# Nanobody designs against a DUF4296 domain-containing protein

Target, a DUF4296 domain-containing protein from Fodinibius: MKWLSLLIFLLLLSTSSCSENPSKPDQLIKEDKYIDLMVELQLVRSYGETNSLDSLTVDSLTDEIFQKYETTDSVFVQSHNYYQQFPEKQLSRIEKAIERLKMDQVSDTTKQDTTTN

Starting nanobody, numbered sequentially rather than by an antibody scheme: QVQLQESGGGLVQAGGSLRLSCKASGISISTAITTWYRQAPGKERELVALILPSGHTFTVDSVKGRFTISRDNVQNTVYLEMNNLKPEDTAVYYCNAFNYLDNANYWGQGTQVTVSS

Predicted structure:
């Protein structure tokens, strides 16, 4: 259900694409980092909706994610608008995001011996 | 059976420090969104800090710079380091773990923190 909601949300954001050459933004987030950002943002959205977090708290979480990835909301939106103009590739990116959300148990084993604050 | 057990609360004078622990079993904290909440008498429960599966952290403005969330994946334990404590920090502190695959929340029983003037 929520995976279909994510796919529907991303598809509904696809405006009618001009057949023109899409303009690549100056600060395009690399595809792999962009996918990681989609995952993190969806986690925050899902948590916030389930736990009725106010919008200011969700915005703060989102800003901290952008800071950690050394980017901004504006740069992410520009990158998203660019990537979504390529529907087949964007579907592939969404599928990778969903796969990363499902693979949590695999990433656990390589990071267990290094915990510092 | 998922269980969360908070510890480390107690009575402390203003300006003092405490370290709360939340030990989890039946769920891996490295794959959950793990959150500290607090609830003062007569007030609504409020989010204090959270840590994402990626290790990114968020702390609300009222405690930023004073409270730090961290985790130890080997011990399956999340921590809240609280410094420069103030009387308004007096509350029951709850640990929450959120499984984002099924939107399930798990709660500990809480630990009392009391900050005297």
């Amino acid at each position: 259900m929520k995976w279909l909601s994510l796919l529907i949300f991303l598809l509904l954001l696809s405006t009618s694409s001009c057949s023109e050459n899409p303009s690549k933004p100056d600060q395009l987030i690399k595809e792999d980092k962009y996918i990681d950002l989609m995952v993190e943002l969806q986690l925050v959205r899902s948590y916030g909706e389930t736990n009725s977090l106010d919008s200011l708290t969700v915005d703060s979480l989102t800003d901290e994610i952008f800071q950690k990835y050394e980017t901004t909301d504006s740069v992410f939106v520009q990158s998203h608008n660019y990537y979504q103009q390529f529907p087949e590739k964007q579907l592939s990116r969404i599928e990778k995001a969903i796969e990363r959300l499902k693979m949590d148990q695999v990433s656990d084993t390589t990071k267990q011996d290094t915990t510092t604050n | 059976q998922v269980q969360l057990q908070e510890s480390g609360g107690g009575l402390v004078q203003a300006g003092g420090s405490l370290r709360l622990s939340c030990k989890a079993s039946g769920i891996s904290i490295s794959t959950a969104i793990t959150t500290w909440y607090r609830q003062a008498p007569g007030k609504e429960r409020e989010l204090v800090a959270l840590i994402l599966p990626s290790g990114h952290t968020f702390t609300v403005d009222s405690v930023k710079g004073r409270f730090t969330i961290s985790r130890d994946n080997v011990q399956n334990t999340v921590y809240l380091e609280m410094n420069n404590l103030k009387p308004e920090d007096t509350a029951v502190y709850y640990c929450n773990a959120f499984n984002y695959l099924d939107n399930a929340n798990y709660w500990g029983q809480g630990t009392q923190v009391t900050v005297s003037s």

All structures and changes in binding described here were predicted, and none was measured.

## CDR2 and the neighbouring loops

Ser54Arg+Phe58Arg produced weaker predicted binding than the starting design. In CDR2, Ser54 had hydrogen-bonded to target Glu40, while Phe58 lay against target Thr57, Ser60, Leu61 and Glu64. The variant could not be placed reliably on the target. Arginine might seem suited to the glutamates, but these sites may need a compact donor and a flat ring more than a charge.

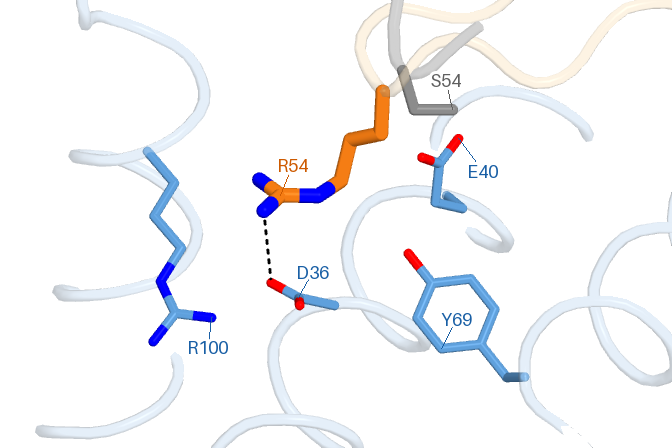
Ser54Arg near target Asp36, Glu40, Tyr69 and Arg100, with the old side chain gray, the new one orange and target residues blue. Dashes in these pictures mark polar contacts in a single prediction; the text goes by what most predictions agree on, which may be fewer bonds.

The design carrying Ile33Phe+Asn105Ser was predicted to underperform the current lead by a wide margin. Ile33 in CDR1 had rested on target Leu43 and Tyr47, and Asn105 in CDR3 had hydrogen-bonded to target Asn51. No dependable complex emerged. The ring may have been too bulky, or the serine too short to reach its partner.

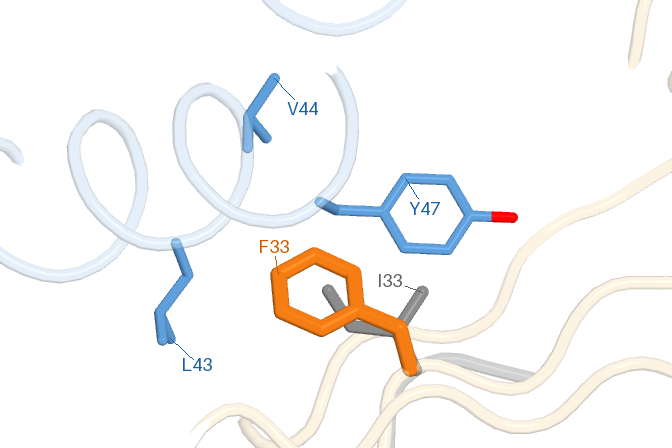
Ile33Phe beside target Leu43, Val44 and Tyr47.

His56Phe+Asn99Ser raised predicted affinity greatly, and this design became the current lead. His56 in CDR2 had touched target Lys68 and Tyr69, whereas Phe56 lay across target Leu61, Glu64, Ile65 and Lys68. A nonpolar ring plausibly suited that greasy stretch of helix. CDR3 position 99 had no persistent contact before or after, but binder Tyr100 and Asn103 gained hydrogen bonds to target Gln42 and Thr50, respectively, so the credit could not go to Phe56 alone.

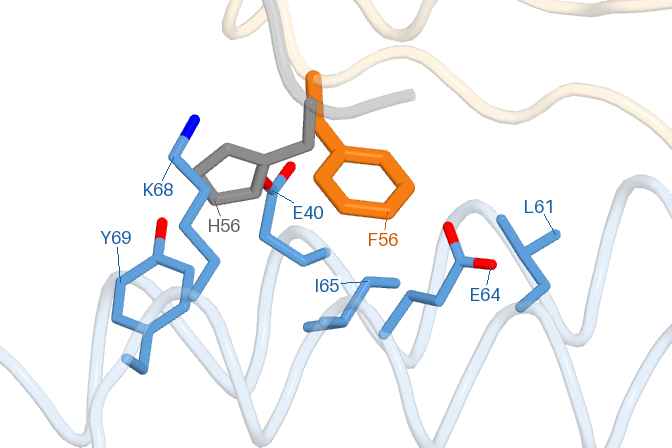
His56Phe among target Leu61, Glu64, Ile65, Lys68 and Tyr69.

With Ser30Asn+Phe58Asn, the nanobody was expected to bind much worse than the current lead. Ser30 in CDR1 had no lasting contact, while Phe58 had covered target Ser60, Leu61 and Glu64. The variant's position was uncertain, but exchanging that ring for a small polar amide seemed the likelier cause.

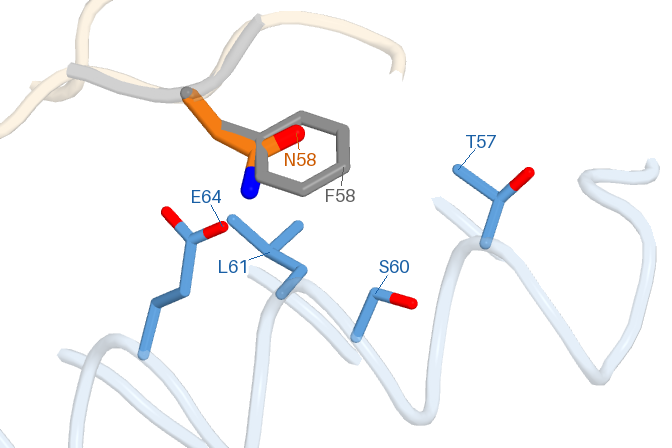
Phe58Asn, laid onto the earlier design's pose, near target Thr57, Ser60, Leu61 and Glu64.

Ile33Val+Leu52Phe made for a better predicted binder, and both substitutions were carried forward. Val33 kept isoleucine's contacts with target Leu43 and Tyr47. In CDR2, Leu52 had only grazed target Glu40, Val44 and Ile65, whereas Phe52 settled against target Glu40, Leu43 and Val44. The larger ring probably filled a loose spot, although binder Leu47 lost touch with target Leu53.

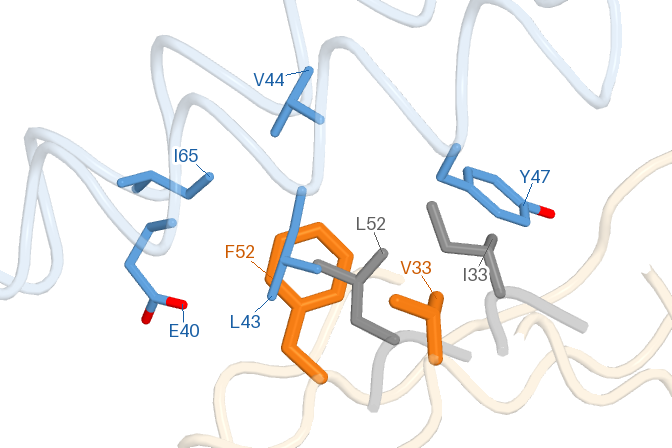
Leu52Phe and Ile33Val with target Glu40, Leu43, Val44, Tyr47 and Ile65.

For Ser54Asp+Phe56Tyr, the modelled interface bound far worse, and no reliable arrangement was found. Ser54 had been hydrogen-bonding to target Glu40 and Lys68, so aspartate would have put a negative charge beside the glutamate. Tyrosine may also have pushed a hydroxyl into the patch around target Leu61 and Ile65 that Phe56 had covered.

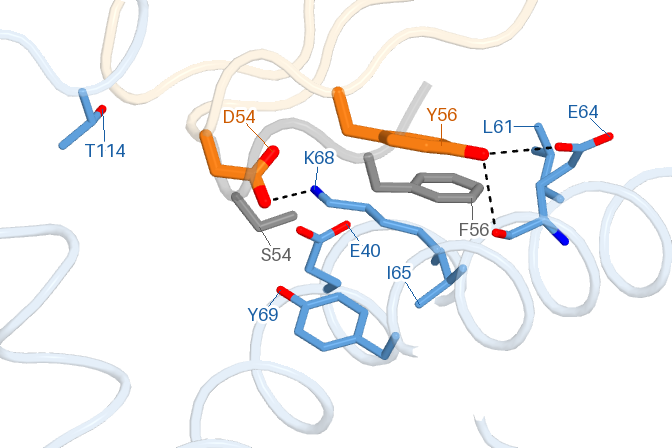
Phe56Tyr and Ser54Asp near target Glu40, Leu61, Glu64, Ile65 and Lys68.

## Around target Tyr47 and Asp104

Phe98Trp+Asp102Gln left predicted binding essentially unaltered and was not kept. In CDR3, Trp98 met the same target residues as phenylalanine had, Ser46, Tyr47 and Thr50, and neither residue at binder position 102 engaged the target consistently. Binder Leu50 lost contact with target Tyr47, while Leu47 and Phe58 gained contacts elsewhere. The site apparently accepted a larger ring without rewarding it.

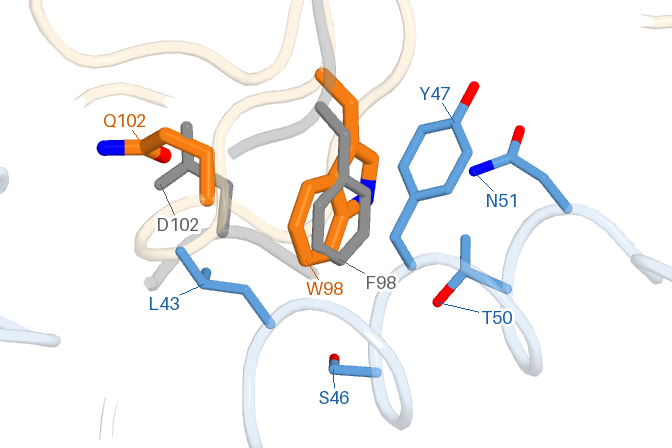
Phe98Trp and Asp102Gln, with target Leu43, Ser46, Tyr47, Thr50 and Asn51.

The Ser30Arg+Leu50Ile design fell far short of the current lead in predicted binding. Ser30 had brushed target Asp104, but arginine found no stable partner. Leu50 in CDR2 had spanned target Tyr47 and Leu61, while Ile50 reached only Leu61. Binder Phe52 shifted from target Glu40 toward Leu61, which binder Phe56 no longer touched. Isoleucine's branching close to the backbone may have unsettled the neighbouring rings.

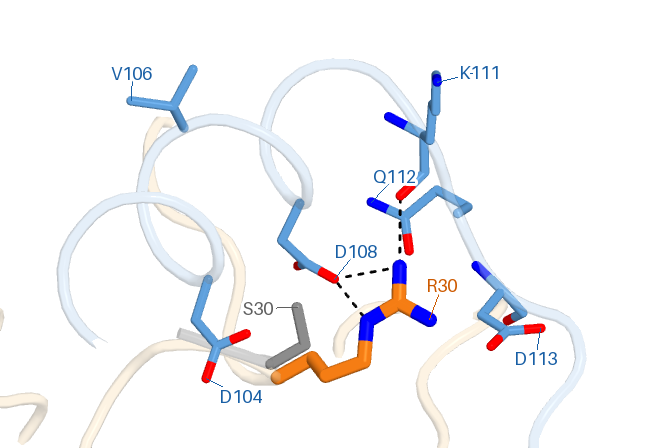
Ser30Arg near target Asp104, Asp108, Lys111 and Gln112.

Thr35Val+Tyr100Thr kept predicted affinity about the same, so the current lead stayed. Val35 in CDR1 replaced threonine's hydrogen bond to target Tyr47 with nonpolar contact, and binder Asn96 gained a hydrogen bond to that tyrosine. Tyr100 in CDR3 had hydrogen-bonded to target Gln42 and touched target Leu43, Ser46 and Leu101, whereas Thr100 merely skimmed the leucines. Either the tyrosine mattered less than its contacts suggested, or the changes offset each other.

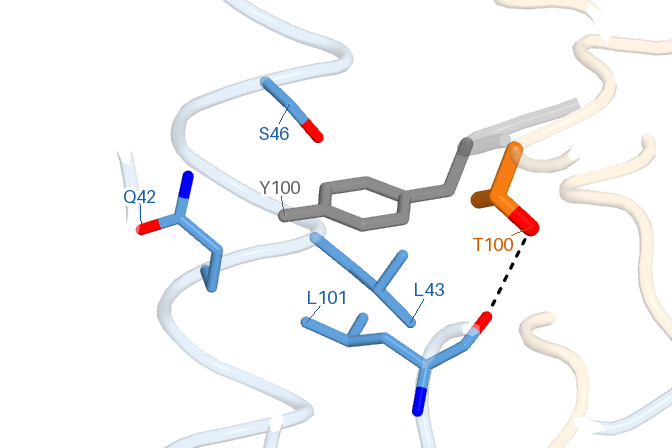
Tyr100Thr beside target Gln42, Leu43, Ser46 and Leu101.

With Ala32Lys+Leu101Ser, the nanobody was predicted to bind better, and this became the current lead. Ala32 in CDR1 had made no regular contact, but Lys32 lay against target Asp104 and formed a salt bridge with target Asp108. In CDR3, binder Leu101 had leaned on target Lys102; Ser101 instead hydrogen-bonded to target Asp104 and touched target Gln105. Binder Ile27 and Ser28 also joined the interface around target Ser107 and Asp108. A positive charge and a small donor both plausibly suited this acidic stretch.

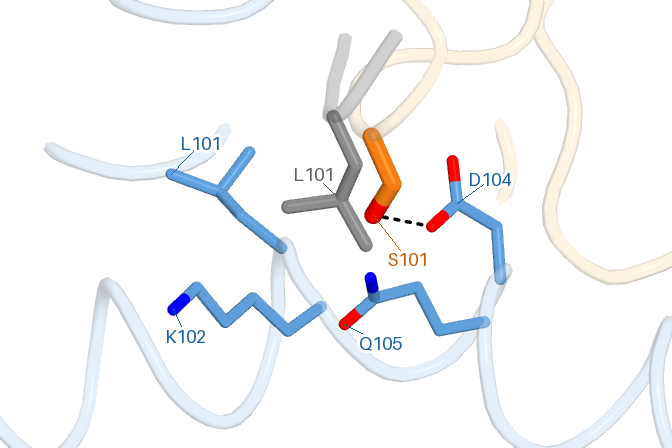
Leu101Ser near target Leu101, Lys102, Asp104 and Gln105.

## The surface from target Glu40 to Tyr69

Gly55Tyr+Phe56Lys made for a much poorer predicted binder. Gly55 in CDR2 had just reached target Lys68, and Tyr55 added no durable contact. Lys56 touched target Lys68 and Tyr69, giving up the ring's hold on target Leu61, Glu64 and Ile65. Lost hydrophobic cover and neighbouring positive charges probably outweighed the new contacts that binder Thr31, Lys32 and Ser101 made with target Asp104.

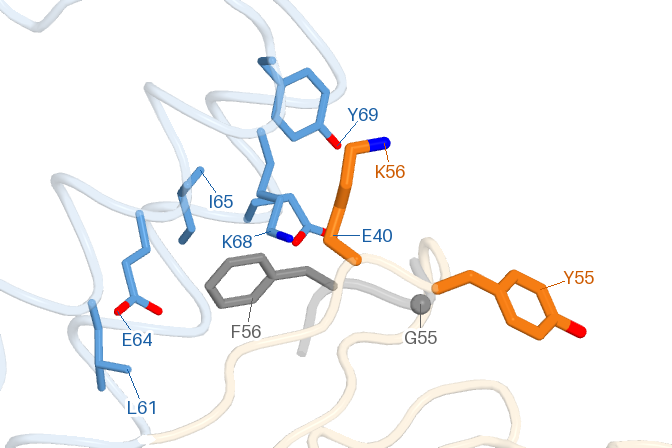
Phe56Lys and Gly55Tyr with target Leu61, Glu64, Ile65, Lys68 and Tyr69.

For Phe52His+Ser101Val, computed binding was far worse, with no trustworthy placement of the nanobody. Histidine offered a smaller, more polar ring where Phe52 had met target Glu40, Leu43 and Val44. Valine lacked the hydroxyl that suited Ser101 to target Asp104. Either change could have been responsible.

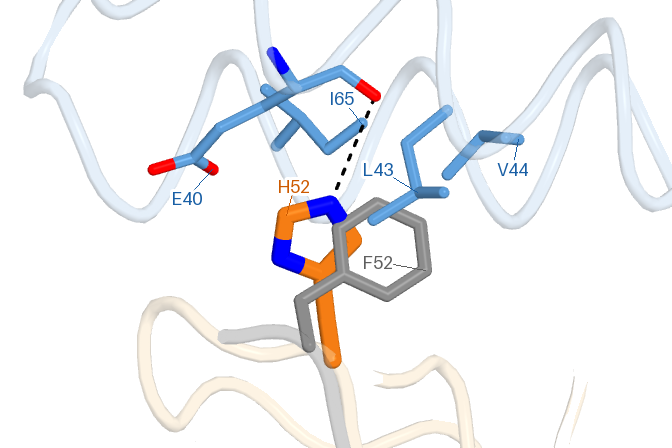
Phe52His beside target Glu40, Leu43, Val44 and Ile65.

Val33Tyr+Thr57Ile produced much weaker predicted binding and an unresolved binding mode. Binder Thr57 in CDR2 had only marginal contact with target Glu64, while Val33 had sat against target Leu43 and Tyr47. As with Ile33Phe, the result suggested too little room for a ring at position 33, though neither aromatic was tried alone.

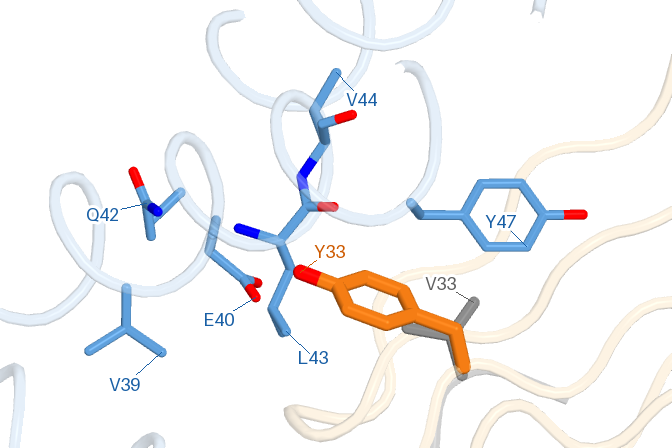
Val33Tyr, laid onto the earlier design's pose, near target Glu40, Leu43, Val44 and Tyr47.

The design with Phe52Tyr+Phe98Val was predicted to trail the current lead badly. Tyr52 kept target Leu43 and Val44 but exchanged Glu40 for Ile65, and binder Phe56 came away from target Leu61. Val98 held target Tyr47 and Thr50 but no longer reached Ser46, and binder Ser99 lost a hydrogen bond to target Asp104. The added hydroxyl may have displaced CDR2 while valine underfilled the CDR3 site.

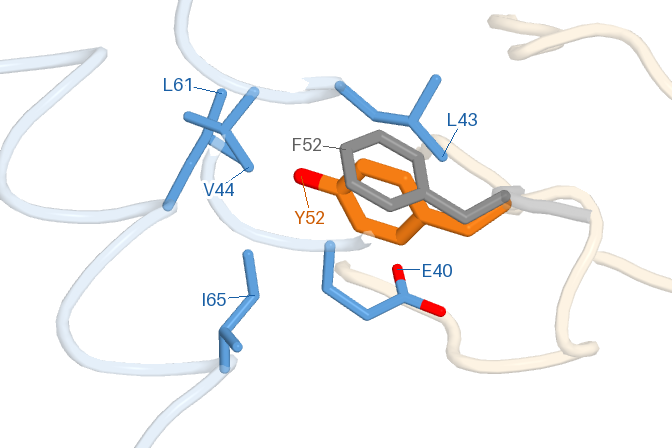
Phe52Tyr among target Glu40, Leu43, Val44, Leu61 and Ile65.

Leu50Gly+Phe58Tyr lowered predicted affinity sharply. Glycine gave up leucine's contacts with target Tyr47 and Leu61, probably leaving a cavity. Tyr58 retained target Leu61 but lost Ser60 and Glu64, and binder Phe52 again parted from target Glu40. Even keeping an aromatic ring at position 58 did not preserve the packing in this pair.

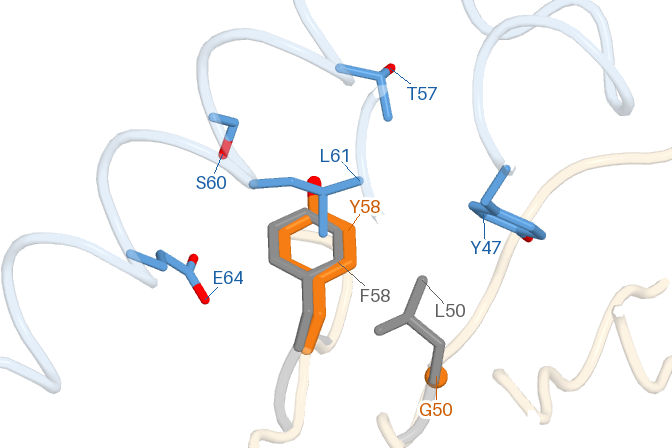
Phe58Tyr and Leu50Gly with target Tyr47, Thr57, Ser60, Leu61 and Glu64.

With Thr35Lys+Phe58Leu, the nanobody was expected to bind far worse, and its orientation could not be established. Thr35 had hydrogen-bonded to target Tyr47, and although valine had been tolerated there, a long charged chain may not have fitted. Leucine was nonpolar but lacked the flat face that Phe58 presented to target Ser60, Leu61 and Glu64.

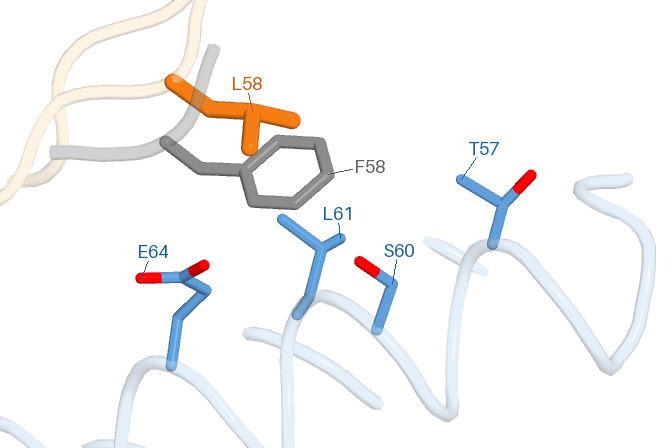
Phe58Leu near target Thr57, Ser60, Leu61 and Glu64.

Leu50Ser+Phe52Ile made for a far weaker binder in the predictions. Ser50 scarcely reached target Tyr47 and lost Leu61. Ile52 touched only target Ile65, abandoning Glu40, Leu43 and Val44, while binder Phe56 slid from target Leu61 toward Tyr69. Shrinking both side chains probably hollowed out the hydrophobic centre of the interface.

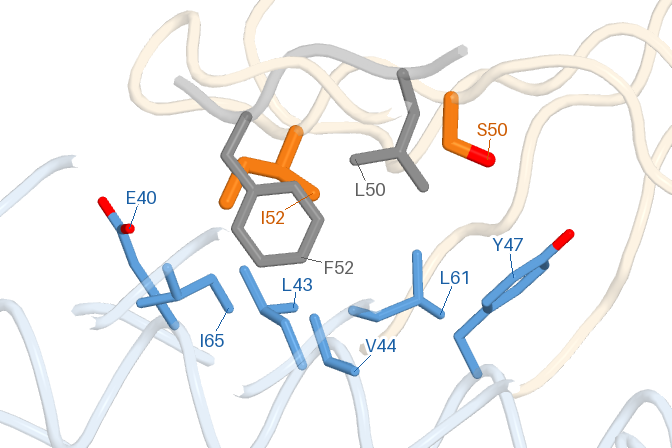
Phe52Ile and Leu50Ser with target Glu40, Leu43, Val44, Tyr47, Leu61 and Ile65.

## The complex as a whole

The best design combined Ala32Lys+Ile33Val+Leu52Phe+His56Phe+Asn99Ser+Leu101Ser. It had a confidently modelled interface and was predicted to bind far better than the starting nanobody.

Final sequence: QVQLQESGGGLVQAGGSLRLSCKASGISISTKVTTWYRQAPGKERELVALIFPSGFTFTVDSVKGRFTISRDNVQNTVYLEMNNLKPEDTAVYYCNAFSYSDNANYWGQGTQVTVSS

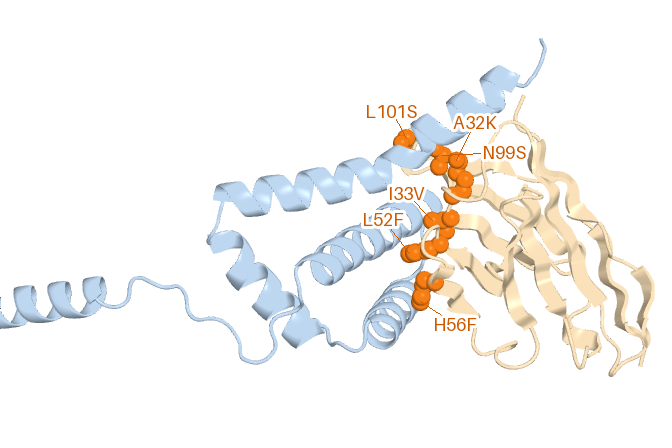
The final complex, with the target pale blue, the binder pale orange and side chains that differ from the start as orange spheres.

Because substitutions came in pairs, preferences at single positions remain inferences. The predictions favored a closely fitted hydrophobic CDR2: Leu50 between target Tyr47 and Leu61, Phe52 on target Leu43 and Val44, and Phe56 and Phe58 along the target helix around Leu61 and Glu64. Every design that replaced one of these four once it was in place fared worse, even with tyrosine or another aliphatic residue.

Around target Tyr47, they favored a compact aliphatic residue at binder position 33, threonine or valine at 35, and phenylalanine or tryptophan at 98. At the polar edges, they favored Ser54 beside target Glu40, and Lys32 with Ser101 facing target Asp104 and Asp108. Binder positions 100 and 102 appeared more forgiving. The changes to avoid, by these predictions, were rings at binder position 33, charges at 35, 54, 56 or 58, and smaller or more polar side chains in the CDR2 hydrophobic cluster.